Student: The target is a WYL domain-containing protein from Geosporobacter: MISQVLNYSIDSGLPITIIYQGKNEITKRKIKVLSWQGETIRAYCCLRKECRVFHTNGILAAVIYDKKTDAGQNQRYH

The starting binder is this nanobody, with both chains numbered sequentially: QVQLVETGGGLVQPGGSLRLSCTASGFSIHVLYMTWYRQAPGKQRELVAVIHKEPDRTNYTDSVRGRFTISRDNTKNMVYLQMNSLKPEDTAVYYCNVIVWDSWGQGTQVTVSS

Structure prediction before any mutation:
């Protein structure tokens, strides 16, 4: 569930990866979610190094970043 | 050891089709979000398509929606990009990746020209 991953980031202070629907394109963003109010979240964008507001209806996917999963380990983790 | 290898690129005429393949080795893709990106000469790499883990949902950037289809075969540990109705602006190197990875393979060149 996207909401579970957003709340994970809020509670842990750790970054997550989202796919976000822009006007004409989809983008991958690495963010730390700071707060969630109504239909928006306020998050720190790790690439741009600044806080941004994202609409939750534009979040197409949310994935917990786990560096161990990048190494092709015991592939069940995520 | 851990590797994604893109194949299937080539030269095609506008309106043509190509099917790209991405072979994963050293890890399993079946619980991962998998992606295709492309990078045209002089441009930044852009996300083209994503296929979610199970159930397999898909999302596309607007310029390819309706023409490109991402799919996967978890038993073969492969991801595909079927590209139809190709246009010159689709000319790029195409890369497969795991959604959370920041490293890149060599990619496969797609050239669409008359």
């Amino acid at each position: 569930m996207i909401s579970q991953v957003l709340n994970y980031s809020i509670d842990s202070g750790l970054p997550i990866t989202i796919i976000y629907q822009g006007k004409n394109e989809i983008t991958k963003r690495k963010i730390k979610v700071l707060s969630w109010q109504g239909e928006t979240i306020r998050a720190y964008c790790c690439l741009r190094k600044e806080c941004r507001v994202f609409h939750t209806n534009g979040i197409l996917a949310a994935v917990i970043y786990d560096k161990k999963t990048d190494a092709g380990q015991n592939q069940r983790y995520h | 050891q851990v590797q994604l290898v893109e194949t299937g690129g080539g030269l095609v005429q506008p309106g043509g089709s190509l099917r790209l393949s991405c072979t994963a080795s050293g890890f399993s893709i079946h619980v991962l979000y998998m992606t295709w990106y492309r990078q045209a000469p002089g441009k930044q790499r852009e996300l083209v398509a994503v296929i979610h883990k199970e159930p397999d949902r898909t999302n596309y950037t607007d310029s390819v929606r309706g023409r490109f289809t991402i799919s996967r075969d978890n038993t073969k540990n492969m991801v595909y990009l079927q590209m139809n109705s190709l246009k010159p602006e689709d000319t790029a190197v195409y890369y497969c990746n795991v959604i959370v990875w920041d490293s890149w393979g060599q990619g496969t060149q797609v050239t669409v020209s008359s």

Tutor: All structures and outcomes here are computed predictions, untested by experiment.

Student: How would binding shift if the binder took on I99E?

Tutor: It would probably weaken sharply. In CDR3, I99 rests against the target's I19 and V63 and makes a backbone hydrogen bond to its K28. The mutant has no reliable placement, plausibly because burying a charge on that hydrophobic patch is costly.

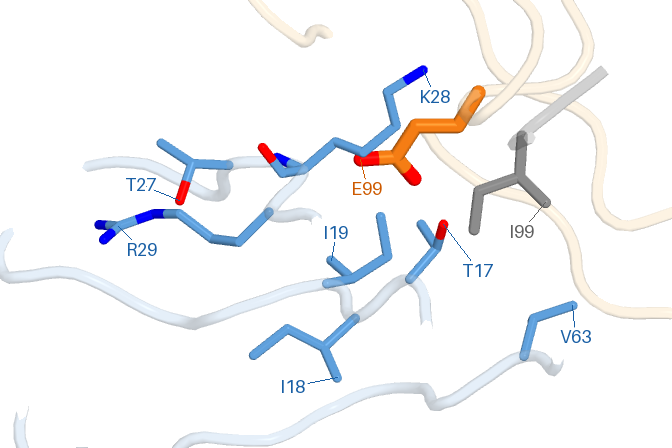
I99E overlaid on the baseline pose, with the old side chain gray, the new one orange, and target residues including I19, K28 and V63 blue. Throughout, dashed lines are the polar contacts of just the one model drawn; the text counts only contacts that most of the models share.

Student: Should G26L together with I99E be avoided?

Tutor: Yes, predicted binding drops steeply. G26, in CDR1, has no stable contact with the target, and the mutant's docking is again uncertain. Leucine there does not rescue the glutamate.

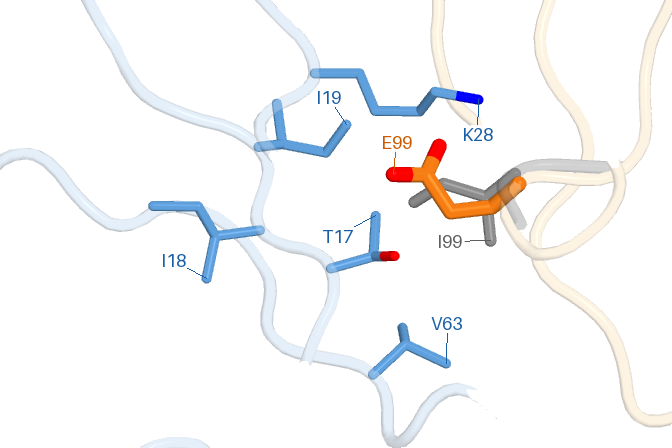
I99E from the double mutant, overlaid on the baseline pose near target I19 and V63.

Student: Is binding lost with L32D and Y33S?

Tutor: Yes, it is predicted to decline. In CDR1, L32 grazes target Q75, while Y33 lies against target A61 and V63. Neither replacement holds a contact, and the binder shifts, bringing its W101 against target T69. Either swap could be responsible.

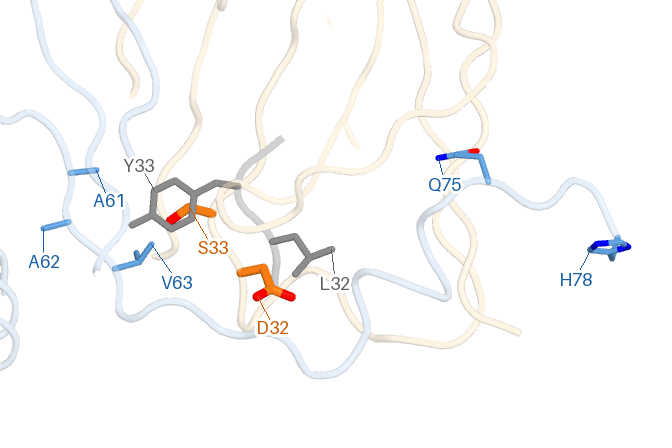
L32D and Y33S near target A61, V63 and Q75.

Student: What would I99V do to binding?

Tutor: It would likely weaken greatly. Valine keeps the contacts with target I19, V63 and K28, so these alone don't explain the loss. The pose moves, perhaps because a side chain one carbon shorter fits the patch less snugly.

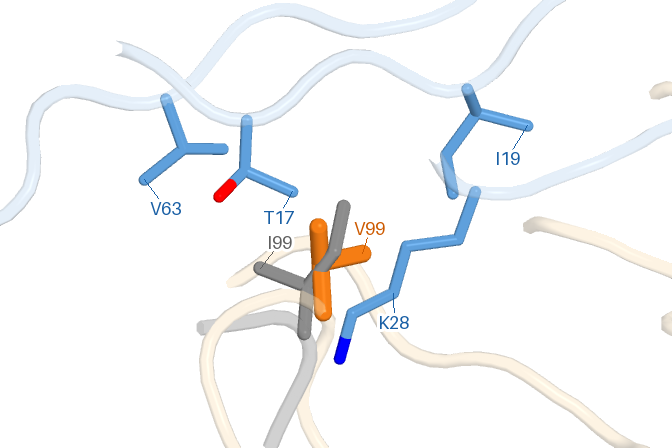
I99V beside target I19, K28 and V63.

Student: Should Y33E be avoided?

Tutor: Yes, modelled binding falls a long way, and no dependable pose remains. The tyrosine's partners, target A61 and V63, are nonpolar and probably make poor neighbours for a carboxylate.

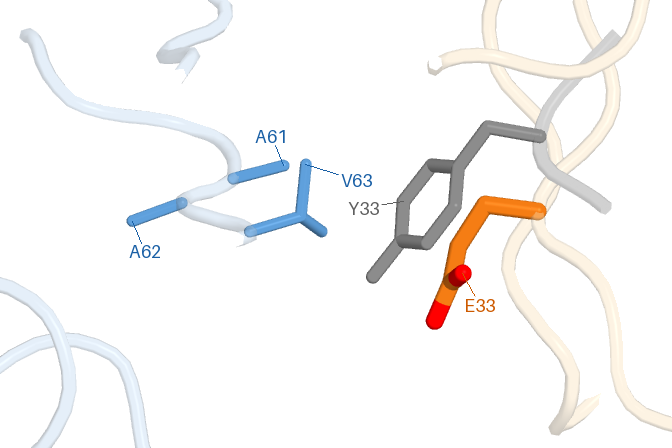
Y33E beside target A61, A62 and V63.

Student: Is binding lost with Y33V and V100H?

Tutor: No, a gain is predicted, and this mutant becomes the baseline. V33 gives up the tyrosine's contacts, so that ring appears dispensable. In CDR3, V100 touches target V63 and Y65, whereas H100 lies against target T17 and V63 in a shifted pose. Histidine may suit that partly polar surface, but neither swap can be credited alone.

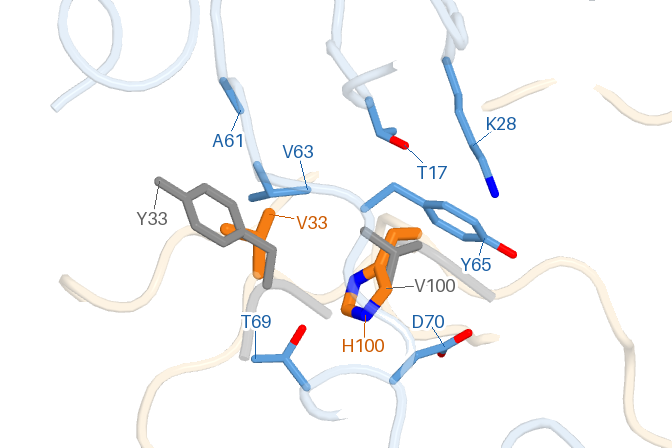
Y33V and V100H with target T17, A61, V63 and Y65.

Student: How would binding respond to W101L with S103F?

Tutor: It would likely weaken severely. In the baseline's CDR3, W101 makes a backbone hydrogen bond to target K28 and leans on target R76, while S103 meets target Y77. The mutant cannot be placed reliably. Losing the broad tryptophan ring or crowding position 103 could each contribute.

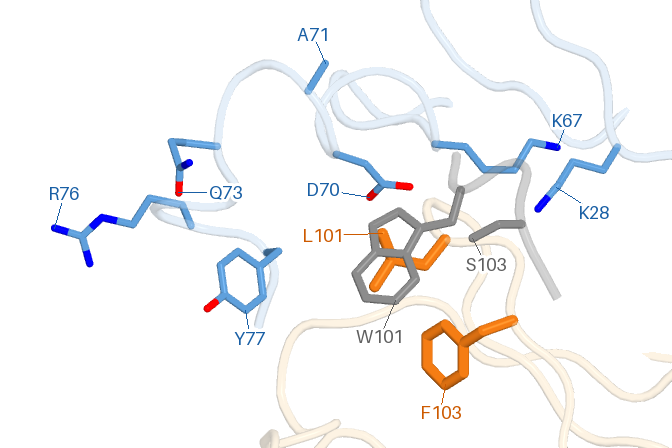
W101L and S103F near target K28, R76 and Y77.

Student: Should N59F with D102Y be avoided?

Tutor: Yes, predicted binding drops heavily. Binder position 59, in CDR2, touches target L60 either way. Y102, in CDR3, trades the aspartate's salt bridge to target K28 for packing against target K28 and Y65 and a backbone hydrogen bond to target D70. Binder W101 gains target T69, while H100 loses target T17. The missing charge pair is a plausible cause, though it isn't isolated.

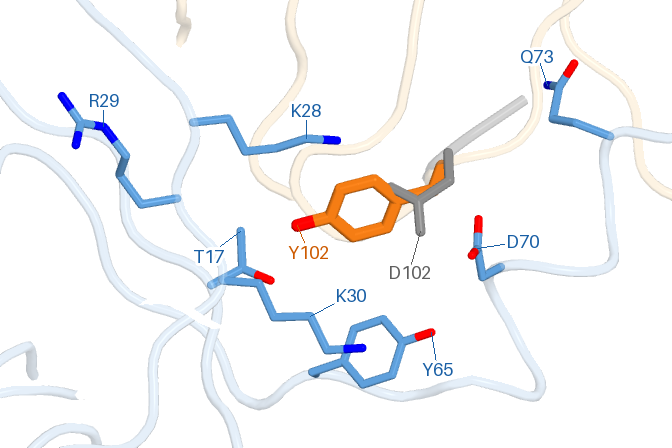
D102Y among target K28, Y65 and D70.

Student: Is binding lost with I99Y?

Tutor: Yes, it is expected to decline sharply, with no convincing bound arrangement. Since glutamate, valine and tyrosine all fare badly, target I19 and V63 seem to select for isoleucine's shape as well as its hydrophobicity.

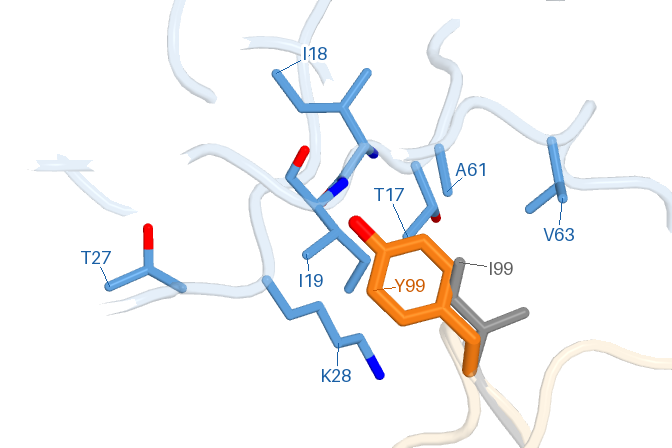
I99Y overlaid on the baseline pose near target I19, K28 and V63.

Student: How would binding shift with N59V and S103H?

Tutor: It would probably become much weaker. Binder N59 sits against target L60, and S103 against target Y77. The mutant's placement is too uncertain to show which swap does the damage.

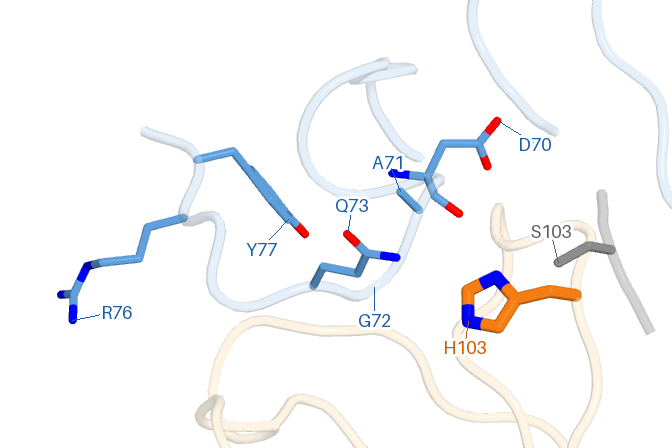
S103H near target Q73, R76 and Y77.

Student: Should H100S be avoided?

Tutor: Not necessarily; it is predicted to be about neutral, and the baseline keeps H100. Serine only skims target T17, V63 and their surroundings, and binder V2 loses touch with target G72. Close packing at position 100 therefore seems optional.

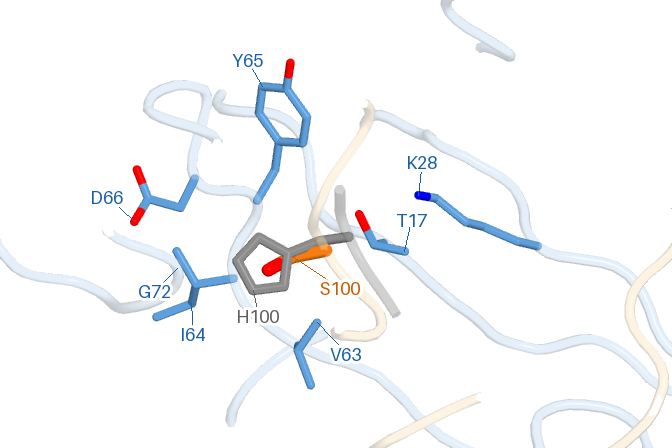
H100S with target T17, V63 and Y65.

Student: Is binding lost with S103D?

Tutor: No, it is roughly preserved in the prediction, though the swap isn't carried forward. Aspartate lets go of target Y77, and binder V2 again leaves target G72, suggesting that neither contact contributes much.

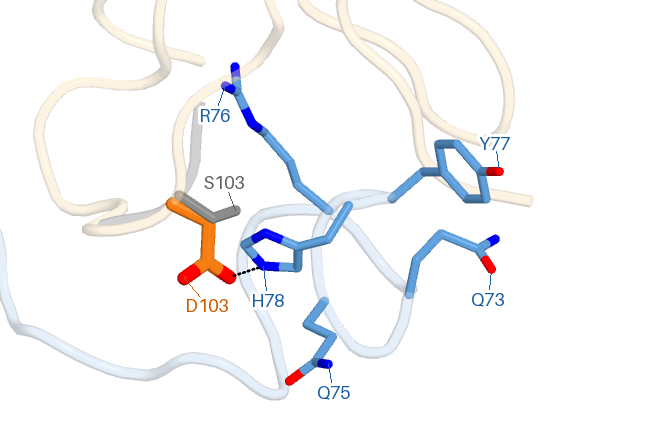
S103D near target R76, Y77 and H78.

Student: What would N97K do to binding?

Tutor: It would likely weaken drastically. N97, in CDR3, has no lasting target contact, so lost contacts don't explain why the mutant lacks a trustworthy pose. A long, positive side chain might disturb the loop or repel target K28.

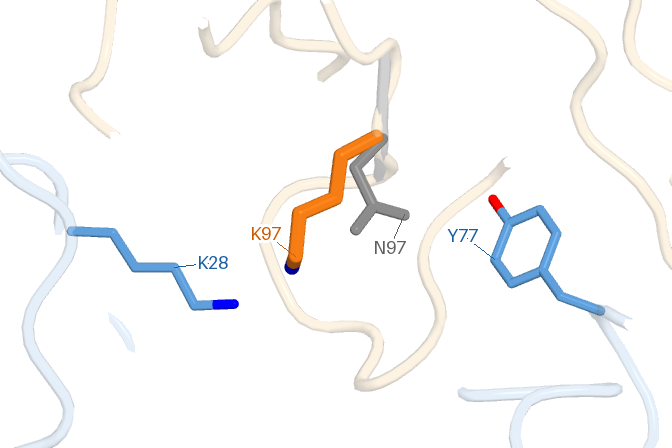
N97K overlaid on the baseline pose with target K28 and Y77.

Student: Should D102H be avoided?

Tutor: Yes, computed binding drops. Histidine rests on target D70 and makes a backbone hydrogen bond to it, but the salt bridge to target K28 goes, as does binder V2's contact with target G72. The new contacts apparently cannot replace the negative charge.

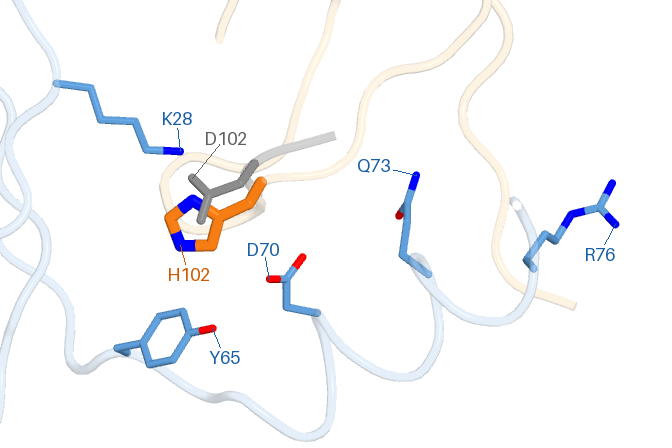
D102H beside target K28, Y65 and D70.

Student: Is binding lost with D102E?

Tutor: No, it is predicted to improve, and this mutant becomes the baseline. The salt bridge moves from target K28 to K30. E102 also makes a backbone hydrogen bond to target D70, which binder W101 now leans against. Glutamate's extra reach may allow this arrangement, seemingly outweighing the like charge of D70 nearby.

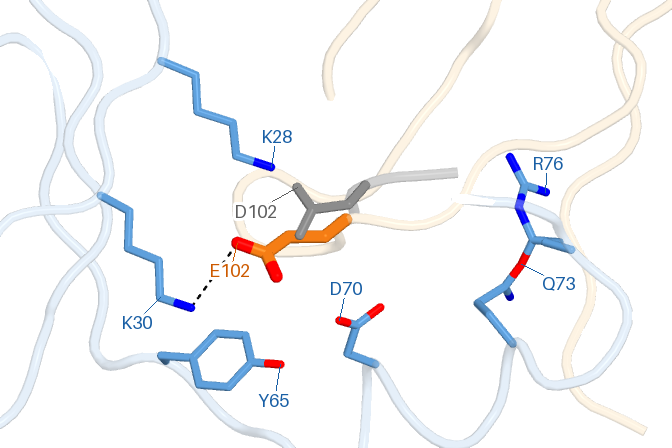
D102E among target K28, K30 and D70.

Student: How would binding change with V33D and W101K?

Tutor: It would probably weaken greatly. D33 just brushes target A61, where valine has no steady contact. K101 keeps the backbone bond to target K28 and the contact with target Q73, but no longer lies against D70. Binder H52 gains target L60, yet V50 loses target I19 and E102 loses its bridge to target K30. Either new charge could be unsettling the interface.

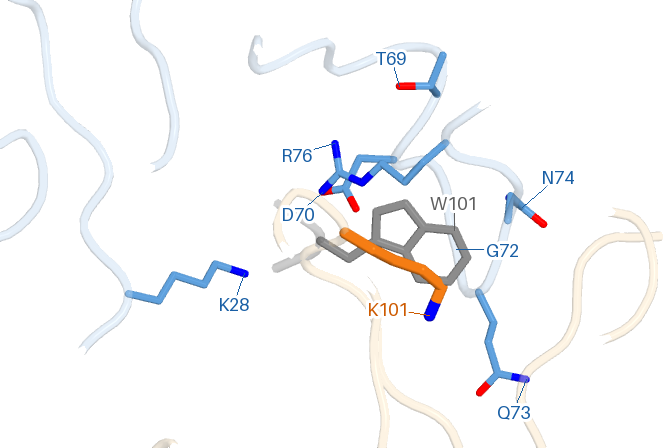
W101K near target K28, D70 and Q73.

Student: Should E102Q be avoided?

Tutor: Yes, predicted binding falls steeply. Glutamine touches and hydrogen-bonds to target Y65, giving up the bridge to target K30 and the backbone bond to target D70. Because it is nearly glutamate's size, charge is probably what matters here.

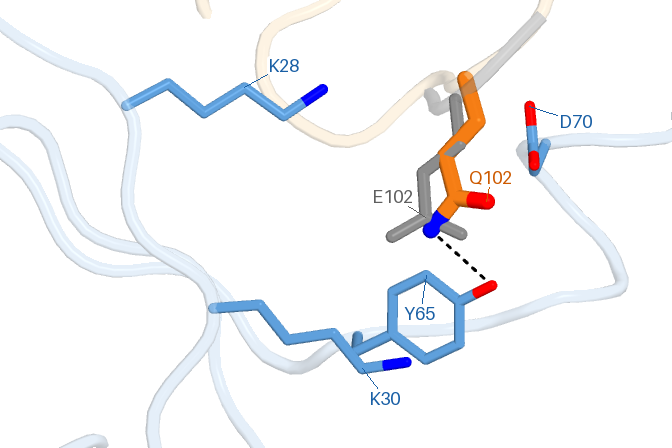
E102Q with target K30, Y65 and D70.

Student: Is binding lost with N59D and N97R?

Tutor: Yes, a large decline is predicted, with no settled pose. In the baseline, N59 meets target L60 and N97 grazes target R76. An acid beside leucine or an arginine beside arginine could each be unfavourable, and this mutant cannot separate them.

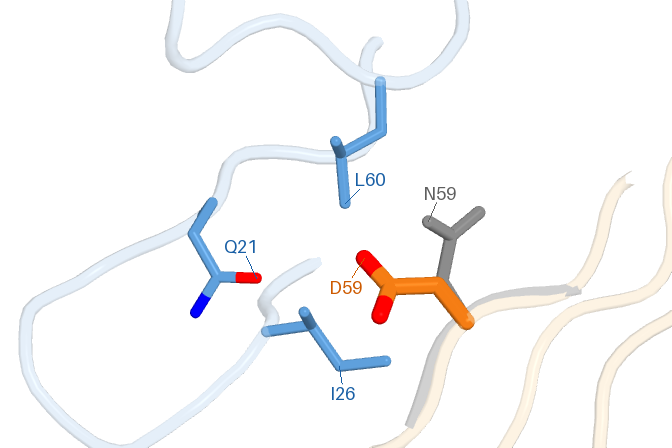
N59D overlaid on the baseline pose near target Q21, I26 and L60.

Student: Which design comes out best overall?

Tutor: The one carrying Y33V, V100H and D102E, which has a confidently modelled interface and is predicted to bind far better than the start: QVQLVETGGGLVQPGGSLRLSCTASGFSIHVLVMTWYRQAPGKQRELVAVIHKEPDRTNYTDSVRGRFTISRDNTKNMVYLQMNSLKPEDTAVYYCNVIHWESWGQGTQVTVSS

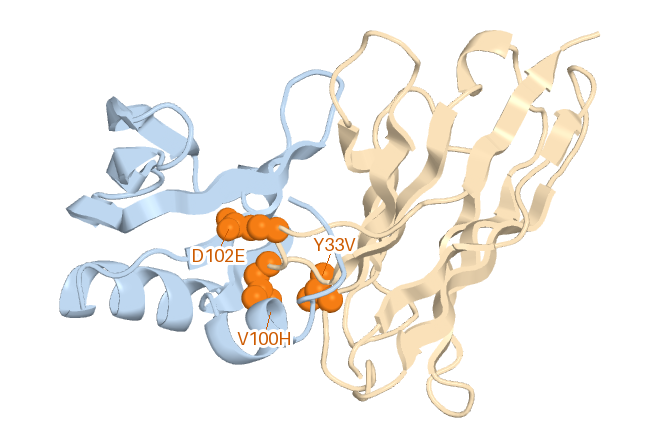
The final complex, with the target pale blue, the binder pale orange, and the side chains from Y33V, V100H and D102E as orange spheres.

Student: So what does this target want from a binder?

Tutor: The predictions favour an interface centred on CDR3. Binder position 99 calls for isoleucine against target I19 and V63, and position 102 for an acid, preferably glutamate reaching target K30. Binder residues 99 and 101 both make backbone hydrogen bonds to target K28. Tryptophan looks worth keeping at 101, although it is only replaced in paired swaps. Position 100 accepts histidine or serine, and 103 serine or aspartate.

Around that core, the binder's L47 and V50 cover target I19, its H52 and N59 meet target A61 and L60, its T61 and D62 hydrogen-bond to target N24, and its E6 pairs with target R76.

In the binder, the predictions disfavour resizing or charging position 99, removing the charge at 102, and putting glutamate at 33 or lysine at 97. Replacing N59 or placing a ring at 103 also looks risky, though that evidence comes only from double mutants.